This site on a type II toxin-antitoxin PemK/MazF family toxin from the Rhizobium/Agrobacterium group poses a mixed chemical problem. Oily side chains that favor burial lie among arginines, lysines and threonines that need water or polar partners. The binder facing them is a nanobody, with each chain numbered sequentially rather than by an antibody scheme. All structures and binding effects here come from computation, not measurement.

Target: MAITFSPKRGAILMCDFDMSFVEPEMRKKRQVAVISIASNNHRHGAMPGTCTIIPFSTVEPKTIDPDDIFFPLGSYWSLTVPCWARCKLITTVSHARLDLVLRNGKRHPSEFLRSEHMDEIAKGINYSLGF

Starting nanobody: QVQLVESGGGLVQTGGSLRLSCAASGRINDSWWMGWFRQAPGKEREFVSSIKLKDDSTFYANSVKGRFTISRDNAKNTVYLQMNSLKAEDTAVYYCAAVDMSDRSQFPSDAPVYWGQGTQVTVSS

Structure prediction before any mutation:
């Protein structure tokens, strides 16, 4: 069930990519990190807004570049397995695609990325975009 | 079901060495990762090292690179952590972990992580 609140920067959420995609866009449900600032994350009254996210993937990159940020096994409750934040797949999505990550089958308040990981992601985004 | 049993912990002087072992019972194959985590009193559990069983690729926390080596013995379903040049900040309970990384990528948080009971490592000056 989609979130009914404005997501905060650093939140780890579940994103449904299966709706209205054209290959080779990302598919399936995956954890994402919200990276947009609060002014860009607002809802429009009762209607969903948007936010900008970085997806996590369990697929090891063929080459590991500065925009592939590794998260080892057990880094967060929301990221239980080894995975990579794929900064080159930065995208803006509707809140309607977002839900809380389940813990033991139950919704819990969002975990938030630690500042160290947010810093690495910021560097990865700059690399991906050529800044 | 997989059970993990750690051994090899103990008391050691600064600069010394220890070798931890993690014996896995049950079915573990190439789709699995195994690794080591540690938790000092009052701190959150932190990653130490992991190994991908398919190709023996290894990963290390920056704090242990060059001092710790993860390896395994295919014949015994056992993973080792060789810890050299030990420092006081390495004092912690060390946990073995294992996870099946087969085609469960749609919901990575749903993959079960198996944990051992932990083995104490104490580094004294």
């Amino acid at each position: 069930m989609a979130i009914t609140f404005s997501p905060k920067r650093g939140a780890i959420l579940m994103c449904d990519f299966d709706m209205s995609f054209v290959e080779p866009e990302m598919r399936k449900k995956r954890q994402v990190a919200v990276i947009s600032i609060a002014s860009n994350n607002h809802r429009h009254g009762a209607m969903p807004g948007t936010c900008t996210i970085i997806p996590f993937s369990t697929v090891e990159p063929k080459t590991i570049d500065p925009d592939d940020i590794f998260f080892p096994l057990g880094s967060y409750w929301s990221l239980t397995v080894p995975c990579w934040a794929r900064c080159k797949l930065i995208t803006t999505v509707s809140h309607a695609r977002l839900d809380l990550v389940l813990r033991n089958g139950k919704r819990h308040p969002s975990e938030f990325l630690r500042s160290e990981h947010m810093d690495e992601i910021a560097k990865g985004i700059n690399y991906s975009l050529g800044f | 079901q997989v059970q993990l049993v750690e051994s090899g912990g103990g008391l050691v002087q600064t600069g010394g060495s220890l070798r931890l072992s993690c014996a896995a019972s049950g079915r573990i194959n190439d789709s699995w990762w195994m690794g080591w985590f540690r938790q000092a009193p009052g701190k959150e559990r932190e990653f130490v090292s992991s190994i991908k069983l398919k190709d023996d690729s290894t990963f290390y926390a920056n704090s242990v690179k060059g001092r710790f080596t993860i390896s395994r013995d295919n014949a015994k379903n056992t993973v080792y952590l060789q810890m050299n040049s030990l420092k006081a900040e390495d004092t912690a309970v060390y946990y073995c972990a294992a996870v099946d990384m087969s085609d469960r990528s749609q919901f990575p948080s749903d993959a079960p992580v198996y944990w051992g009971q932990g083995t104490q490592v104490t580094v004294s000056s």

Tell me plainly, does S109F help or harm binding?

Prediction: Neither, really. With either serine or phenylalanine at this CDR3 position, the nanobody has no reliable placement on the target. The starting design stays.

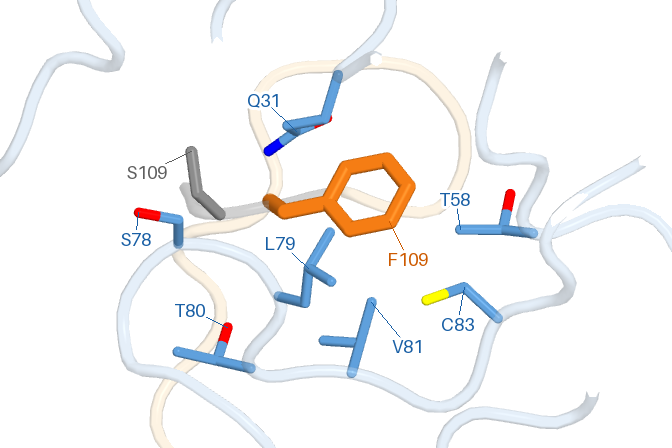
S109F is shown near target Gln31, Ser78 and Thr80, with the old side chain gray, the new one orange and target residues blue. Only one of the repeated predictions is pictured each time, with dashes for its possible hydrogen bonds; the text goes by what most predictions agree on, which may be fewer bonds.

Does S105T/P108I reduce binding to the target?

Prediction: No, it increases it. The nanobody now takes a definite position. In CDR3, the backbone of Thr105 hydrogen-bonds to target Thr58, while Ile108 rests against target Thr58 and Val81. Neither mutation can be credited alone, and both are carried forward.

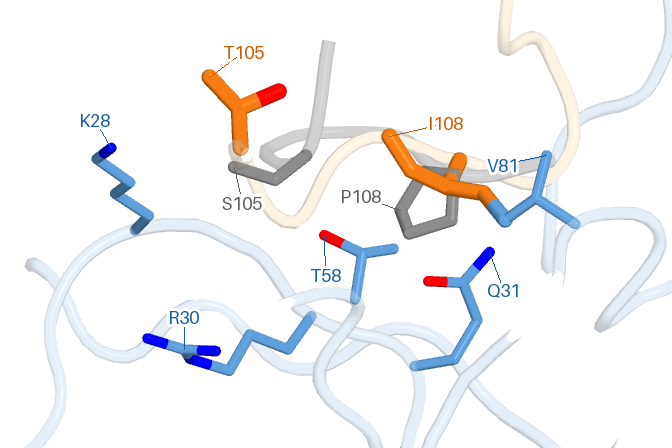
S105T/P108I is shown with target Arg30, Thr58 and Val81.

Does M101Y/Q106W cost us anything in binding?

Prediction: Yes, a great deal. In the best design so far, CDR3 Met101 contacts target Thr58, and Gln106 contacts target Arg30. With both flexible side chains replaced by bulky rings, no dependable complex forms, perhaps through crowding.

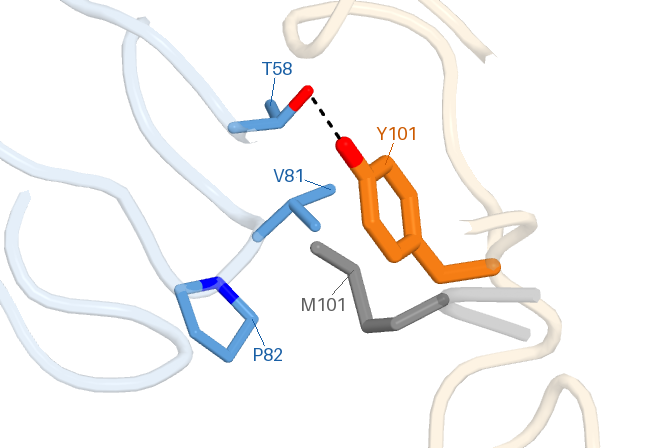
M101Y is shown with target Thr58, Val81 and Pro82.

Does D110F help or harm binding?

Prediction: It harms it. CDR3 Asp110 has no lasting target contact at this stage, yet phenylalanine leaves the nanobody's placement uncertain. The contacts do not explain why.

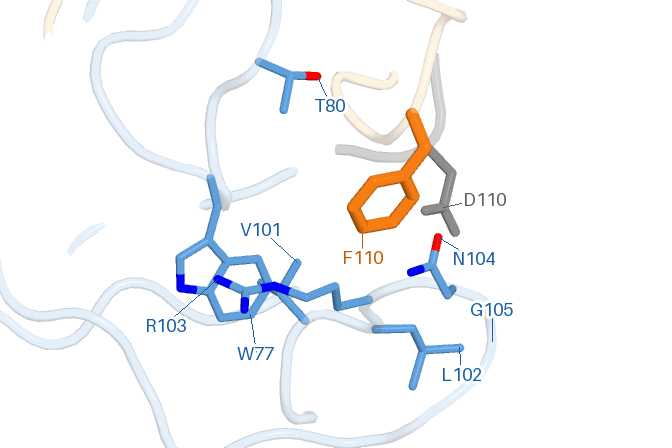
D110F is shown with target Trp77, Thr80 and Arg103.

Does W33V/V99W reduce binding?

Prediction: Yes, sharply. CDR1 Trp33 lies against target Phe70 and Pro82, and CDR3 Val99 against target Leu73, Val81 and Pro82. Swapping them leaves no convincing complex. Both remain hydrophobic, which suggests that this patch also depends on where the bulk sits.

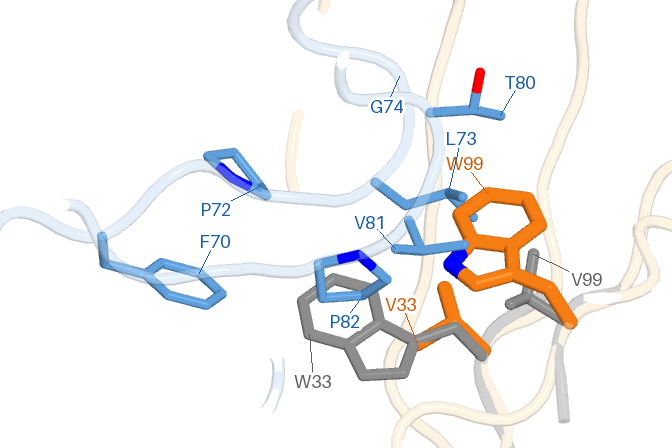
W33V/V99W is laid onto the earlier design's pose beside target Phe70, Leu73, Val81 and Pro82.

Does W33Y/S109R cost us any binding?

Prediction: Yes, much is lost, along with any clear placement. Tyrosine may cover target Phe70 and Pro82 less well than Trp33 does. Binder Ser109 only grazes the target around Ser78 and Thr80, where a long, charged arginine might fit poorly. Either mutation could be responsible.

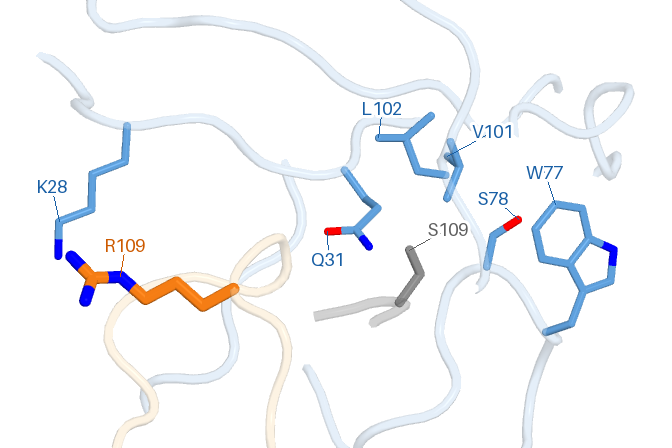
S109R is laid onto the earlier design's pose near target Gln31, Trp77 and Ser78.

Put plainly, does W33L/F107Q help or harm?

Prediction: It harms binding badly. The nanobody gives up the Trp33 ring on target Phe70 and Pro82 and the CDR3 Phe107 ring on target Lys28, and no longer settles reliably. Each replacement of Trp33 fares poorly, though always alongside another mutation. The best design so far still carries only S105T/P108I.

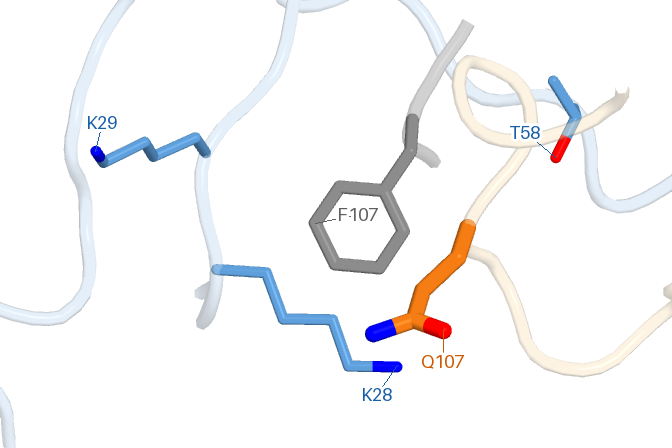
F107Q is laid onto the earlier design's pose near target Lys28, Lys29 and Thr58.

Does A111V reduce binding to the target?

Prediction: No, it increases it greatly. CDR3 Ala111 touches target Val81, whereas valine reaches Thr58 as well. Its extra methyl groups probably fill space beside these residues. Binder Phe107 also gains contact with target Arg30. The mutation is kept.

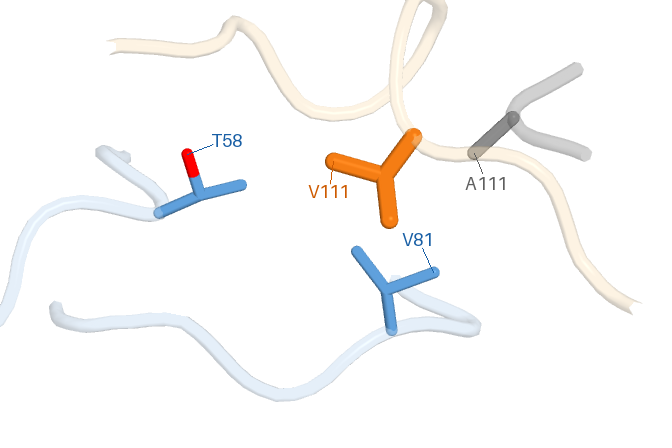
A111V is shown with target Thr58 and Val81.

Does S50M cost us anything in binding?

Prediction: Yes, the loss is large. CDR2 Ser50 sits against target Leu73. Methionine also reaches target Pro82, but the nanobody shifts. Despite new contacts elsewhere, binder Trp33 leaves target Pro72 and Leu73, and binder Phe37 leaves target Gly74. The longer side chain seems to displace its neighbors.

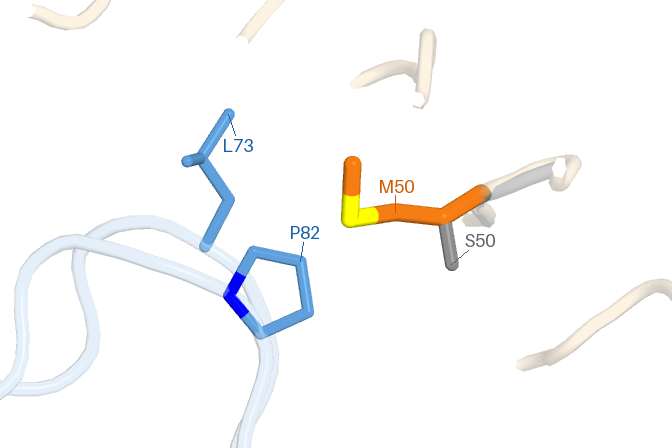
S50M is shown with target Leu73 and Pro82, the old binder laid onto the new pose.

Does Q106D help or harm binding?

Prediction: It helps. CDR3 Gln106 hydrogen-bonds to target Thr58 through its backbone. Aspartate keeps that bond and adds a salt bridge to target Arg30, a hydrogen bond to Ser57, a backbone-to-backbone bond with Thr58 and contact with Val59. A short acid appears well suited to this basic, polar edge. Binder framework residues Glu44 and Arg45 also engage target Arg103. Q106D joins the best design so far.

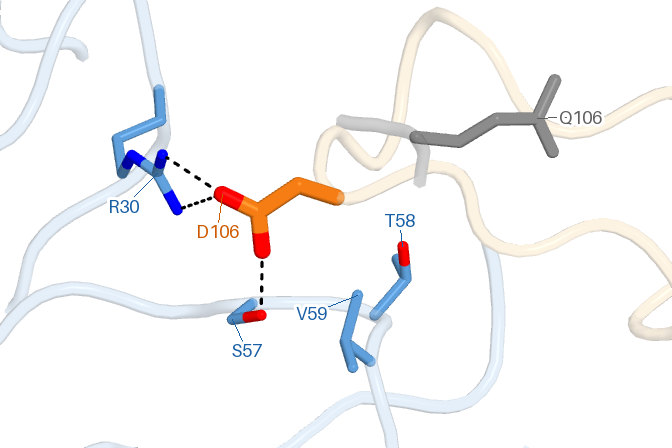
Q106D is shown with target Arg30, Ser57, Thr58 and Val59.

Does F107I reduce binding?

Prediction: Yes, severely. Binder Phe107 lies along target Arg27, Lys28 and Arg30, whose long carbon stems can support a ring, and its backbone bonds to target Thr58. Isoleucine only brushes target Thr58 and Val81. The nanobody moves, and its Trp33 loses target Pro72 and Leu73. In this version of the loop, the ring may act as an anchor.

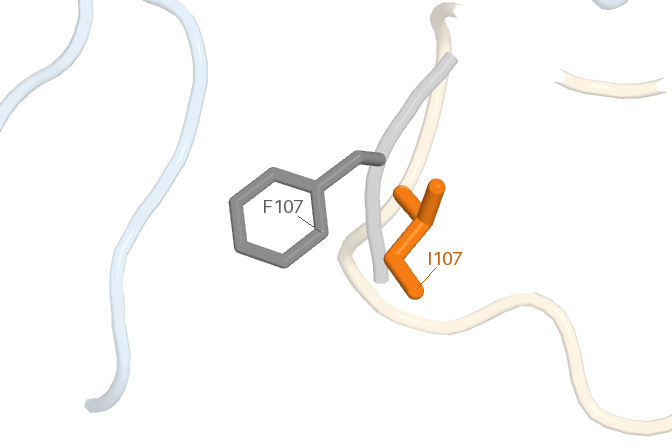
F107I is shown with the old binder laid onto the new pose and no target residue close enough to draw.

Does F107Y/I108V cost us any binding?

Prediction: Yes, binding is lost. Both CDR3 positions keep their partners, and tyrosine even adds a hydrogen bond to the backbone of target Arg27. Binder Arg45 loses its bond to target Arg103, and valine may fill its space less fully, but the contacts give no clear cause.

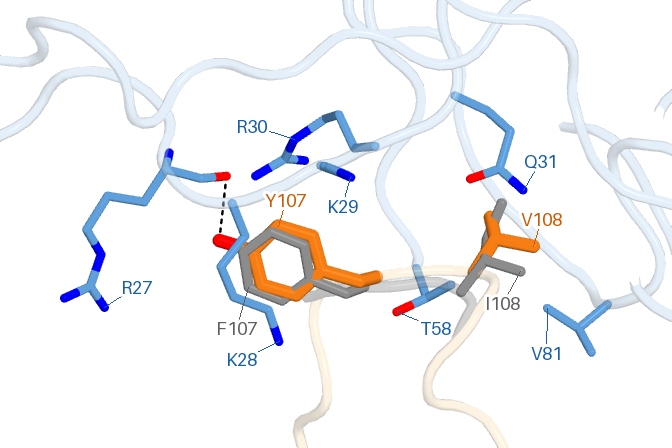
F107Y/I108V is shown with target Arg27, Lys28, Arg30, Thr58 and Val81.

Tell me plainly, does I108T help or harm?

Prediction: It harms binding greatly. Binder Ile108 nestles among target Gln31, Thr58, Leu79, Val81 and Cys83. Threonine makes only a backbone hydrogen bond to target Thr80. The nanobody shifts, and its Asp106 loses bonds to target Ser57 and the Thr58 backbone. A hydroxyl probably suits this largely oily pocket poorly.

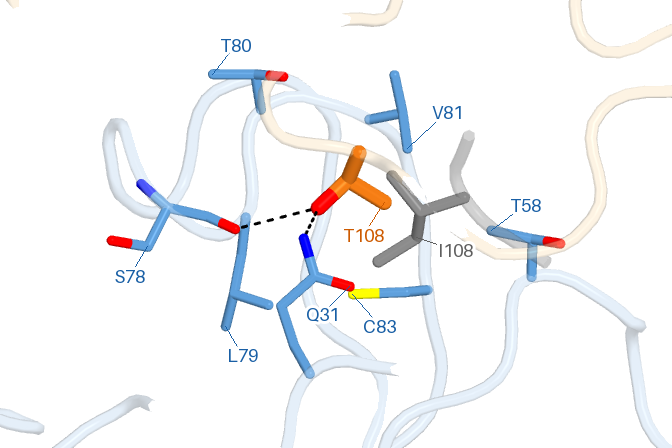
I108T is shown with target Gln31, Leu79, Thr80, Val81 and Cys83.

Does F107V reduce binding to the target?

Prediction: Yes, by a wide margin. Valine loses the ring's hold on target Arg27, Lys28 and Arg30 and merely skims Thr58 and Val81. As in the F107I trial, the nanobody moves, and a new salt bridge from binder Lys52 to target Glu60 does not compensate.

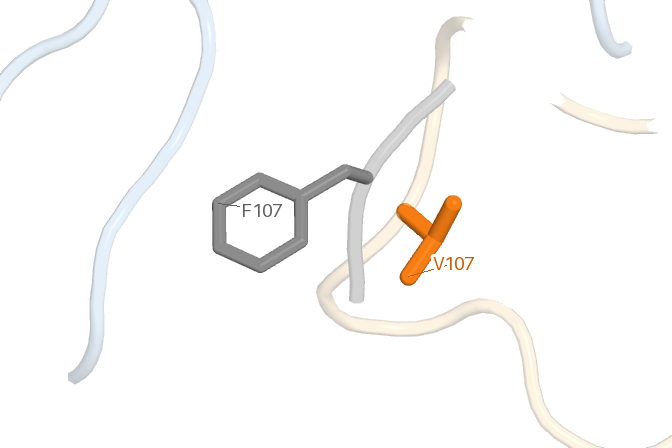
F107V is shown with the old binder laid onto the new pose and no target residue within drawing range.

Does F107S/I108P cost us anything in binding?

Prediction: No real cost; binding holds. Binder Ser107 still meets target Lys28 and Arg30 and hydrogen-bonds to the Lys29 backbone. Proline, restored at binder position 108, fits against target Phe56, Ser57, Thr58 and Cys83. The loop seems to have another workable arrangement that needs no aromatic ring at 107. The best design so far is unchanged.

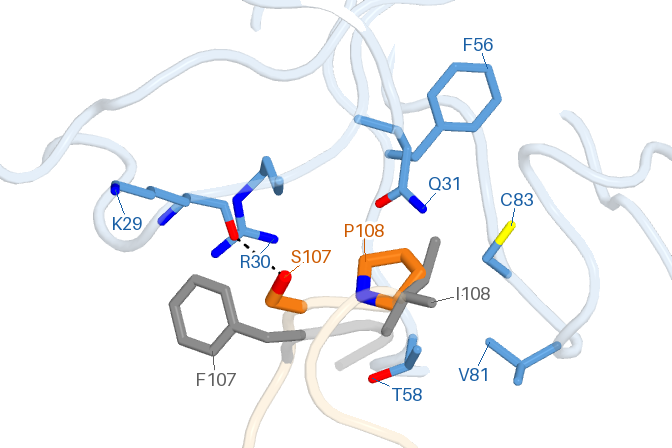
F107S/I108P is shown with target Lys29, Arg30, Phe56, Thr58 and Cys83.

Does F107I/P112K help or harm binding?

Prediction: It helps. Binder Ile107 now stays against target Lys28 and Arg30, although binder Asp106 loses its bond to target Ser57 and binder Asp110 its salt bridge with target Lys28. Since F107I alone does far worse in the same design, P112K makes the difference. Neither proline nor lysine at this CDR3 position holds a target contact, so the effect may come through loop shape. P112K is untested alone, and both mutations are kept.

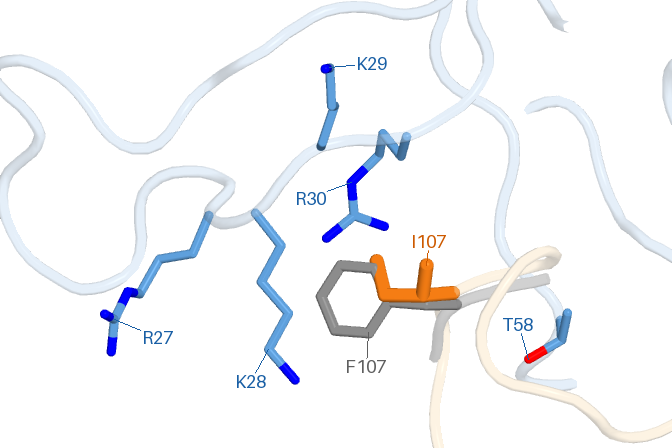
F107I is shown with target Arg27, Lys28, Arg30 and Thr58.

The best design overall carries S105T/Q106D/F107I/P108I/A111V/P112K. It is predicted to bind far better than the starting nanobody, with a confidently modelled interface.

Final nanobody: QVQLVESGGGLVQTGGSLRLSCAASGRINDSWWMGWFRQAPGKEREFVSSIKLKDDSTFYANSVKGRFTISRDNAKNTVYLQMNSLKAEDTAVYYCAAVDMSDRTDIISDVKVYWGQGTQVTVSS

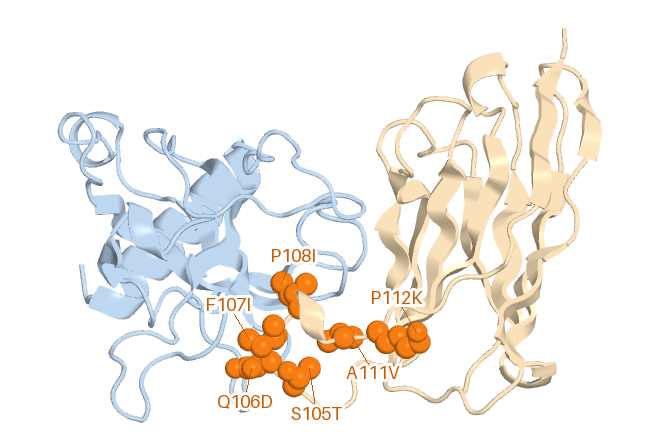
The whole final complex is shown with the target pale blue, the binder pale orange and side chains that differ from the start as orange spheres.

What does this target want from a binder?

The predictions favor closely fitted hydrophobic cover. Binder Trp33, Phe47, Phe59 and Val99 cover the patch around target Pro72, Leu73 and Pro82, with a small serine at binder position 50. Around target Thr58 and Val81, they favor binder Met101, a nonpolar residue such as isoleucine at 108, and valine over alanine at 111.

At the basic edge, they favor aspartate at binder position 106 to pair with target Arg30, and a residue at 107 that stays against target Lys28 and Arg30. Phenylalanine does so, as do serine with Pro108 and isoleucine with Lys112. Framework Glu44 and Arg45 add contacts at target Arg103.

The predictions argue against methionine at binder position 50, threonine at 108, phenylalanine at 110 and shrinking residue 107 on its own. On the weaker evidence of paired mutations, they also discourage replacing Trp33 or putting large rings at 99, 101 and 106.